Substitutions in a minibinder against an XRE family transcriptional regulator

Target, an XRE family transcriptional regulator from Eubacteriales: MAKVTGEKRDSLSKVEKGLGVKELKFRLSFGAEDMHYPGEMISGCKLMEKCIDCCTEMCNIRDNGDGGLIVHTEADIVDSVHMLDAVEIICWSIKDGSRSRVYGYEMYKTSEYDQKTDRSEVFDEPVLAVKGTVVFVVDDPQ

Starting binder, 65 residues: MKDYNLPKEAQDEYDKRLEELLKETGESIENIEIYTELSVKVMNSIAEDFGVKLKDVHAYVYNLN

Backbone model:
């Protein structure tokens, strides 16, 4: 299935693995079930959850399928995201200890939904909505 | 096997139009700005041409509930 997630899951054996993988990107959007506030706004907690999901997949890819245990995260939520906005999440490796991993993450809005027109519009440049870091502890490091 | 609230013809037409635009331009969807421009253009055109709500096109495209 060739959806907008950016990855076709033909086989996991075709995915580059190991600590040499330094970056991962997710592309996604939000539906009605994700709204928590008036104006179809998506909660900051949901935005962080999706960012951390991307970082968890980094752990899976880099650490023998060990998604790790989150022990710390901090984020700035610097813009709002609404139902049917499209985003790209970028996460990257900052630091590797023997059993710890520190990743950075950012979420950018790439298009916004206009309720009045029932159409979407592309931003001239992606707009930063979330930036943060997360620390994982892994049990089965590579 | 996900059942979207978007007619199958509209689903197929989205896939077709996006593929055609990528072939015409020679562009890669790895570039987020290119992908976004093309995807939004196609989604809006499907909503217009099939008379459907954008949320239903969007749910197909992004695999939403």
């Amino acid at each position: 299935m060739a959806k907008v997630t950016g990855e076709k899951r033909d086989s996991l054996s075709k995915v580059e693995k190991g600590l040499g993988v330094k970056e991962l990107k997710f592309r996604l959007s939000f539906g009605a079930e994700d709204m928590h506030y008036p104006g179809e706004m998506i909660s900051g907690c949901k935005l962080m959850e999706k960012c951390i999901d991307c970082c968890t997949e980094m752990c899976n890819i880099r650490d023998n399928g060990d998604g790790g245990l989150i022990v710390h995260t901090e984020a700035d939520i610097v813009d709002s995201v609404h139902m049917l906005d499209a985003v790209e999440i970028i996460c990257w490796s900052i630091k590797d200890g023997s059993r710890s991993r520190v990743y950075g993450y950012e979420m950018y809005k790439t298009s916004e939904y206009d309720q009045k027109t029932d159409r979407s519009e592309v931003f001239d440049e992606p707009v930063l909505a979330v930036k943060g870091t997360v620390v994982f502890v892994v049990d089965d490091p590579q | 096997m996900k059942d979207y609230n978007l007619p199958k013809e509209a689903q197929d037409e989205y896939d077709k139009r996006l593929e055609e635009l990528l072939k015409e331009t020679g562009e890669s969807i790895e570039n987020i700005e290119i992908y976004t421009e093309l995807s939004v253009k196609v989604m809006n055109s499907i909503a217009e041409d099939f008379g459907v709500k954008l949320k239903d096109v969007h749910a197909y495209v992004y695999n939403l509930n």

All structures and binding changes described here were computed from predicted interfaces, not measured.

1. Introduced into the template (the best design so far, initially the starting binder), glutamate 48 to tryptophan produced a predicted loss in binding. Glu48, in helix 2, had formed a salt bridge with target Arg119, whereas the uncharged indole found no steady partner. Binder Asn44 also lost its hold on target Arg119 and Ser120, and new contacts elsewhere apparently did not compensate.

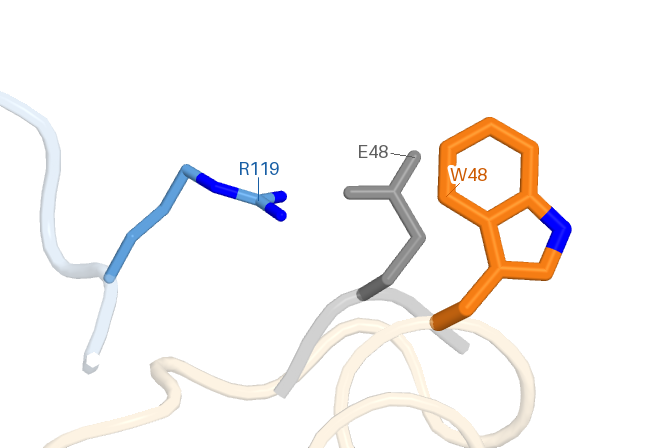
Glutamate 48 to tryptophan near target Arg119, with the old side chain gray, the new one orange and target residues blue. Only one of the repeated predictions is pictured each time, with dashes for its possible hydrogen bonds; the text goes by what most predictions agree on, which may be fewer bonds.

2. Tyrosine 35 to phenylalanine probably gave a worse binder, by prediction. Either ring only grazed target Arg27 from helix 2. Binder Ile32 lost contact with target Thr110, and binder Glu33 with target Pro126, so removing the hydroxyl may have acted indirectly.

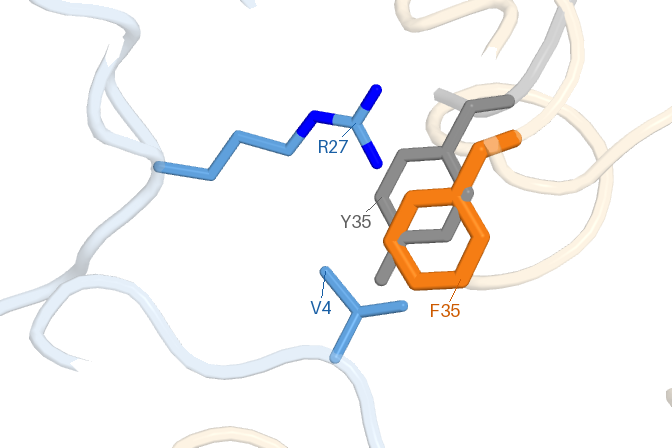
Tyrosine 35 to phenylalanine, with target Val4 and Arg27.

3. Together, glutamate 37 to phenylalanine, leucine 54 to arginine and asparagine 65 to histidine had a neutral influence on predicted binding. In helix 3, Arg54 kept the backbone hydrogen bond to target Asp118 but gave up the leucine's packing against target Tyr113 and Ser120. Binder Lys55 picked up Tyr113 and Asp118, perhaps offsetting this. Positions 37 and 65 remained marginal to the interface.

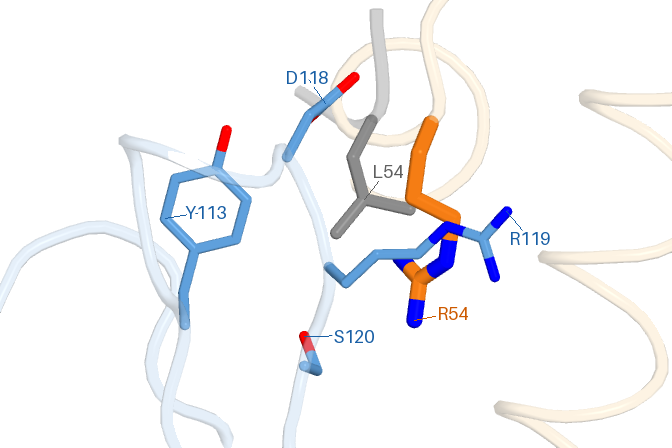
Leucine 54 to arginine, with target Tyr113, Asp118, Arg119 and Ser120.

4. The valine 61 to histidine variant was predicted to bind much less tightly than the template. Val61, in helix 3, had only brushed target Lys3 and Val4, and histidine made no steady contact. So small a change does not explain the loss; a larger, polar ring may have fitted poorly within the binder itself.

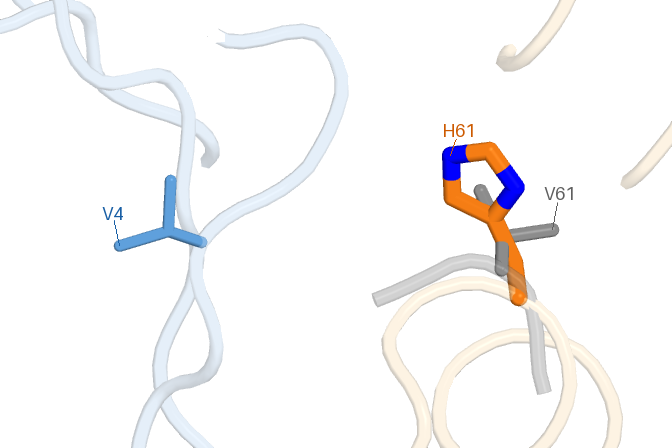
Valine 61 to histidine, with target Val4.

5. Alanine 47 to glycine produced a large loss in computed binding. Ala47 had made only faint contact with target Arg119, but the binder shifted without it, and binder Glu30 and Ile32 both lost contact with target Arg27. Glycine favors helices less than alanine does and may have loosened helix 2.

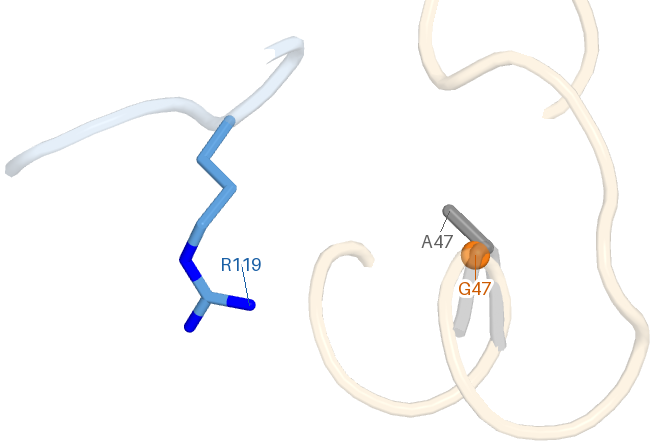
Alanine 47 to glycine, with target Arg119.

6. With isoleucine 32 changed to leucine, the prediction was a worse binder. Both isomers packed from helix 2 against target Arg27, Glu88 and Thr110, although binder Glu33 lost target Pro126. Since size and hydrophobicity were conserved, the site appeared sensitive to side-chain branching.

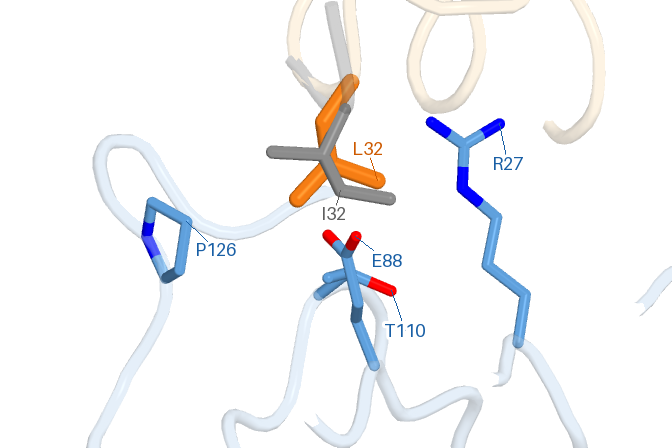
Isoleucine 32 to leucine, with target Arg27, Glu88, Thr110 and Pro126.

7. Within the binding region, the combination of valine 40 to tyrosine, leucine 54 to isoleucine and leucine 64 to threonine strongly disfavored predicted binding. The variant could not be placed reliably on the target. Previously, Val40 had packed against target Ser120 and Val122, Leu54 against Tyr113 and Asp118 through Ser120, and Leu64 against Phe30. Three hydrophobic contacts were altered at once, so the cause could not be isolated.

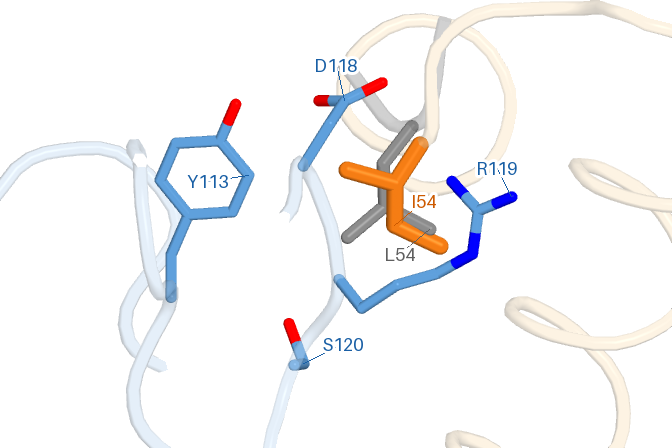
Leucine 54 to isoleucine, with the variant laid onto the earlier design's pose beside target Tyr113, Asp118, Arg119 and Ser120.

8. The variant combining glutamate 33 to threonine, leucine 54 to alanine and tyrosine 60 to phenylalanine was predicted to bind more tightly, and became the template. Thr33 only skimmed target Pro126 and nearby residues, Ala54 retained just target Asp118, including the backbone hydrogen bond, and Phe60 lost the tyrosine's contacts with target Lys3.

The binder shifted, bringing its Glu37 against target Val122 and its Lys55 against target Tyr113 and Asp118, while the Glu48 salt bridge and hydrogen bonds from binder Glu30 and Asn44 disappeared. Smaller side chains may have allowed better seating, but no single substitution could be credited.

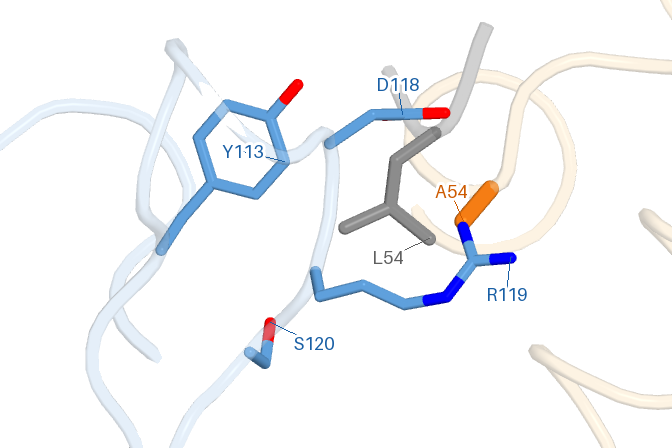
Leucine 54 to alanine, with target Tyr113, Asp118, Arg119 and Ser120.

9. Introduced into this template, lysine 53 to arginine produced a predicted gain in binding and was carried forward. Both side chains, in the loop before helix 3, made only slight contact with target Asp118. The broader guanidinium group may suit that acidic neighbor better, although no new salt bridge appeared to account for the gain.

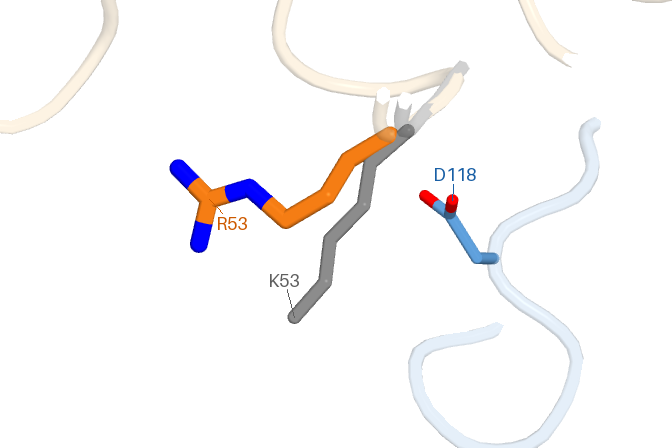
Lysine 53 to arginine, with target Asp118.

10. Glutamate 19 to glutamine was probably a neutral change for computed binding, and was not retained. This helix 1 position had no steady target contact with or without its charge.

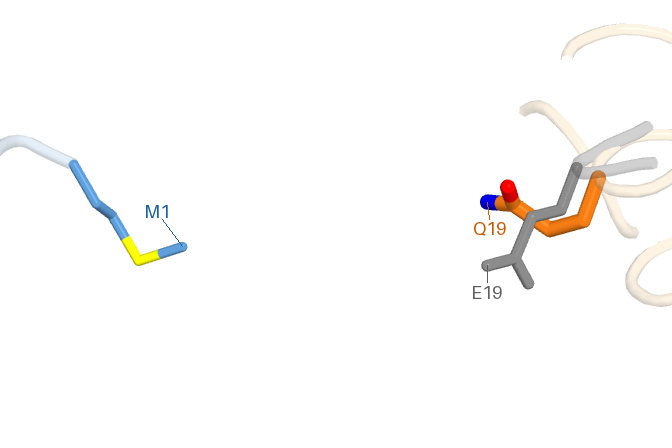
Glutamate 19 to glutamine, with target Met1.

11. At the edge of the binding region, arginine 53 to isoleucine strongly disfavored predicted binding. Isoleucine still grazed target Asp118, while binder Asp3 lost contact with target Ala32. Taken with trial 9, this suggested a preference for a long, positive side chain near the aspartate, though a branched residue might also have strained the loop.

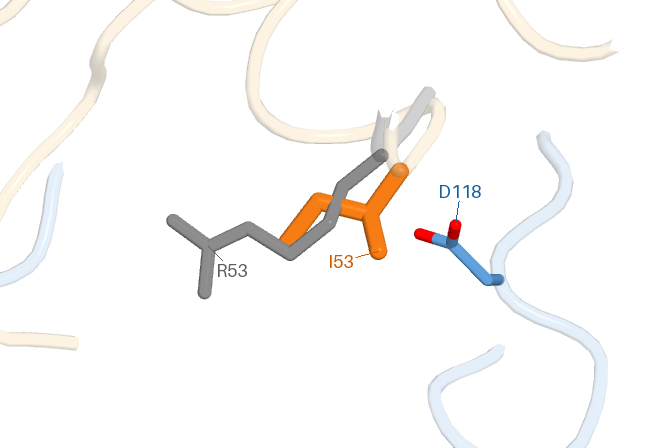
Arginine 53 to isoleucine, with target Asp118.

12. The isoleucine 32 to tyrosine variant was expected to bind far less tightly than the template. Tyrosine met the same target residues, Arg27, Glu88 and Thr110, but the binder moved, its Tyr4 leaving target Leu84 and its Leu64 reaching target Gly31. The ring was probably too bulky for the original fit.

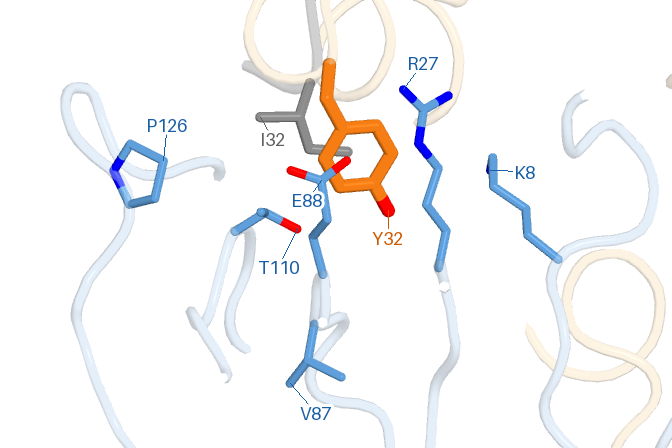
Isoleucine 32 to tyrosine, with target Lys8, Arg27, Val87, Glu88, Thr110 and Pro126.

13. Introduced together, leucine 22 to serine, glutamate 37 to alanine and alanine 54 to arginine produced a large predicted loss in binding, leaving no dependable model of the complex. Glu37 had packed against target Val122 and Ala54 against target Asp118. Leu22 had no steady target contact but may have supported the binder's fold. Arg54 had been tolerated in trial 3, in another background, so it could not be singled out.

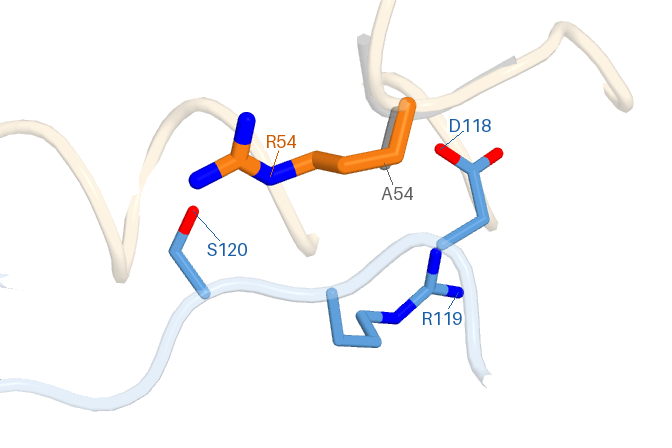
Alanine 54 to arginine, with target Asp118, Arg119 and Ser120.

14. Glutamate 19 to glutamine, glutamate 37 to isoleucine and leucine 64 to phenylalanine together gave what was predicted to be a much worse binder. Ile37 still packed against target Val122. In the C-terminal loop, Phe64 added target Gly31 and Leu84 to the leucine's partners, Ser29 and Phe30, and the binder shifted. Because Gln19 alone had been neutral, the other two substitutions were the likelier causes, despite the wider contact.

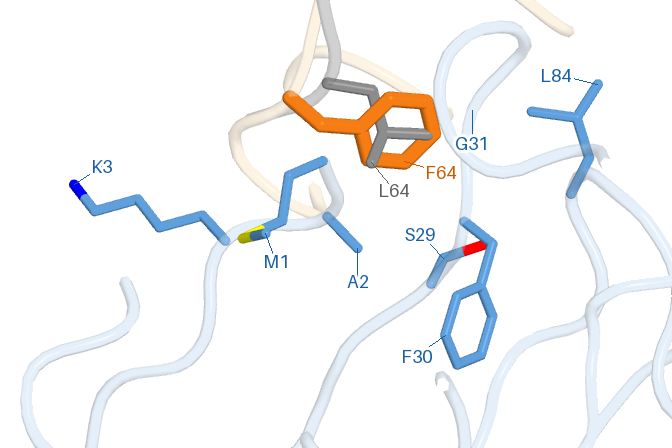
Leucine 64 to phenylalanine, with target Met1, Ala2, Lys3, Ser29, Phe30, Gly31 and Leu84.

15. Combining leucine 18 to lysine, isoleucine 32 to glutamate and asparagine 44 to glutamate strongly disfavored modelled binding. Glu32 formed salt bridges with target Lys25 and Arg27, but lost target Thr110 and placed its negative charge close to target Glu88. Glu44 added a hydrogen bond to the backbone of target Ser120, and Lys18 stayed clear of the target. Repulsion at position 32, or loss of a hydrophobic residue from helix 1, may have outweighed the new polar contacts.

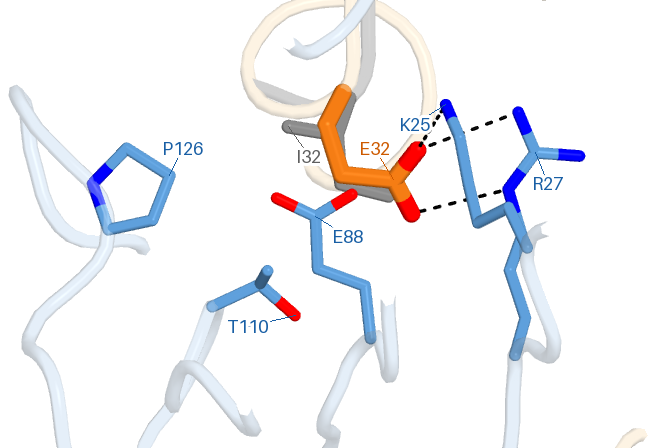
Isoleucine 32 to glutamate, with target Lys25, Arg27, Glu88, Thr110 and Pro126.

16. The tyrosine 35 to phenylalanine variant of the updated template was predicted to bind about as tightly as its parent, and was not kept. Phe35 packed against target Val4, which tyrosine had only brushed, and binder Glu30 regained its backbone hydrogen bond to target Arg27. The contrast with trial 2 suggested that this substitution's effect depended on how the binder was seated.

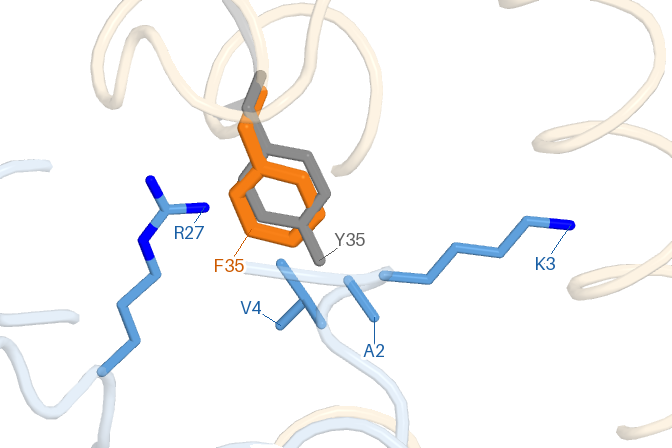
Tyrosine 35 to phenylalanine, with target Ala2, Lys3, Val4 and Arg27.

17. In the same template, isoleucine 32 to tryptophan produced a large loss in predicted binding. Tryptophan reached target Lys25, Tyr108 and Pro126 and hydrogen-bonded to target Glu88, but gave up packing against target Arg27. As with tyrosine, added bulk appeared to be a poor exchange for the compact fit of isoleucine.

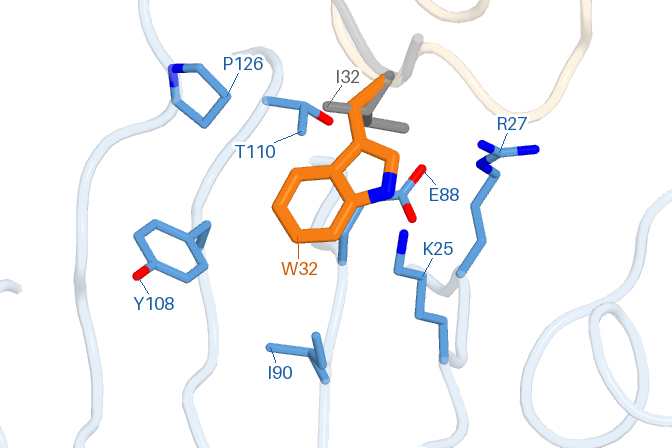
Isoleucine 32 to tryptophan, with target Lys25, Arg27, Glu88, Ile90, Tyr108, Thr110 and Pro126.

18. Asparagine 44 to glutamine, tyrosine 62 to valine and asparagine 65 to lysine together probably made a far worse binder, for which no reliable placement was predicted. Tyr62, in helix 3, had covered target Arg27, Leu28, Ser29 and Ala86, a surface that valine would struggle to span. However, Asn44 had packed against target Arg119 and Asn65 had hydrogen-bonded to target Glu33, so any of the three could have contributed.

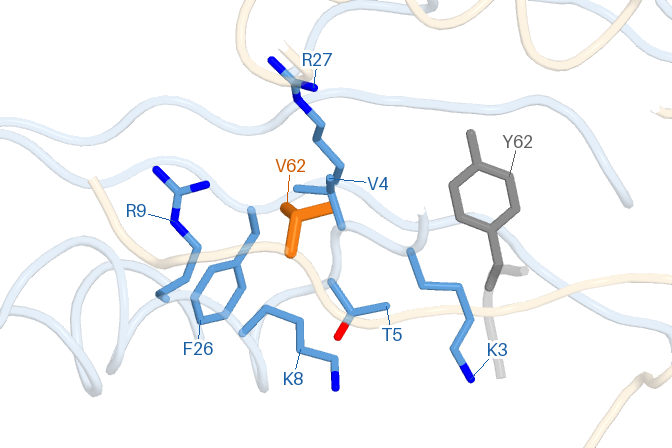
Tyrosine 62 to valine, with the variant laid onto the earlier design's pose beside target Lys3, Val4, Thr5, Lys8, Arg9, Phe26 and Arg27.

19. Leucine 22 to isoleucine, in helix 1, had a neutral influence on predicted binding and was not retained. Neither isomer made steady contact with the target, and recovery of the backbone hydrogen bond from binder Glu30 to target Arg27 brought no net benefit.

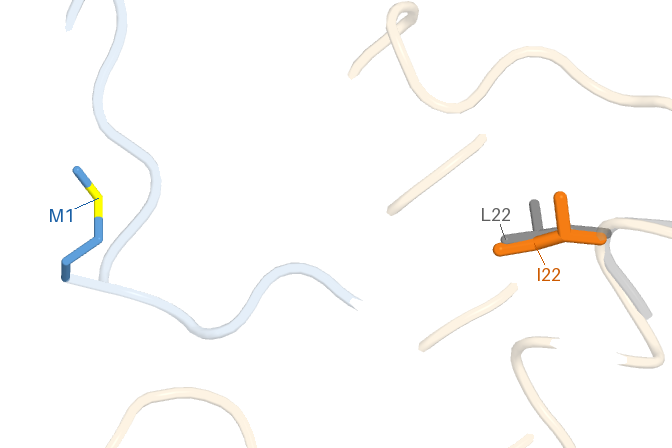
Leucine 22 to isoleucine, with target Met1.

The best design came from trial 9 and carried glutamate 33 to threonine, lysine 53 to arginine, leucine 54 to alanine and tyrosine 60 to phenylalanine. It had a confidently modelled interface and was predicted to bind far better than the starting binder.

Final binder: MKDYNLPKEAQDEYDKRLEELLKETGESIENITIYTELSVKVMNSIAEDFGVRAKDVHAFVYNLN

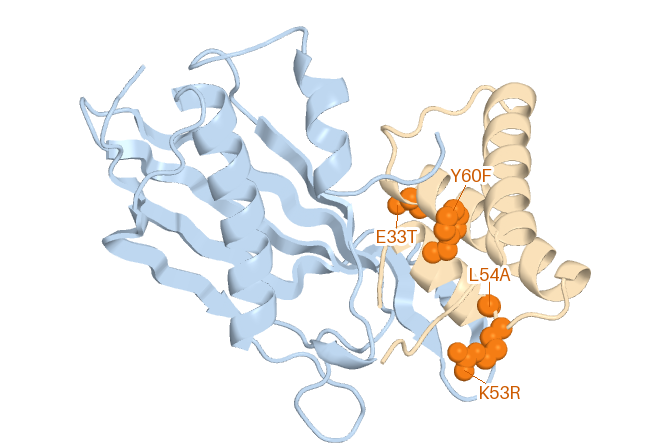
The final complex, with the target pale blue, the binder pale orange and the side chains that differ from the start as orange spheres.

Overall, the predictions favored a close fit of helices 2 and 3 against the target's strands and adjoining loops. In helix 2, isoleucine at position 32 suited target Arg27, Glu88 and Thr110 better than leucine or the larger aromatics, while Thr36, Glu37 and Val40 covered target Val122 and Asn44 met target Arg119. Near target Asp118, arginine was preferred at binder position 53, and a small residue sufficed at 54, where the hydrogen bond came from the backbone. Alanine there was favored only in combination with Thr33 and Phe60.

The remaining interface rested on residues never varied alone. Binder Lys55 packed against target Leu84 and Tyr113, polar His58 hydrogen-bonded to target Ser29 and the Leu84 backbone, aromatic Tyr62 spanned target Arg27 to Ser29, and hydrophobic Leu64 met target Phe30. Binder Asp3, Tyr4, Ile29 and Asn65 added contacts from the loops.

The predictions argued against bulk, and possibly negative charge, at binder position 32, and against glycine at 47, isoleucine at 53, histidine at 61 and, in the starting background, tryptophan at 48. Extra contacts did not by themselves improve predicted binding, and positions that hardly met the target could still matter greatly.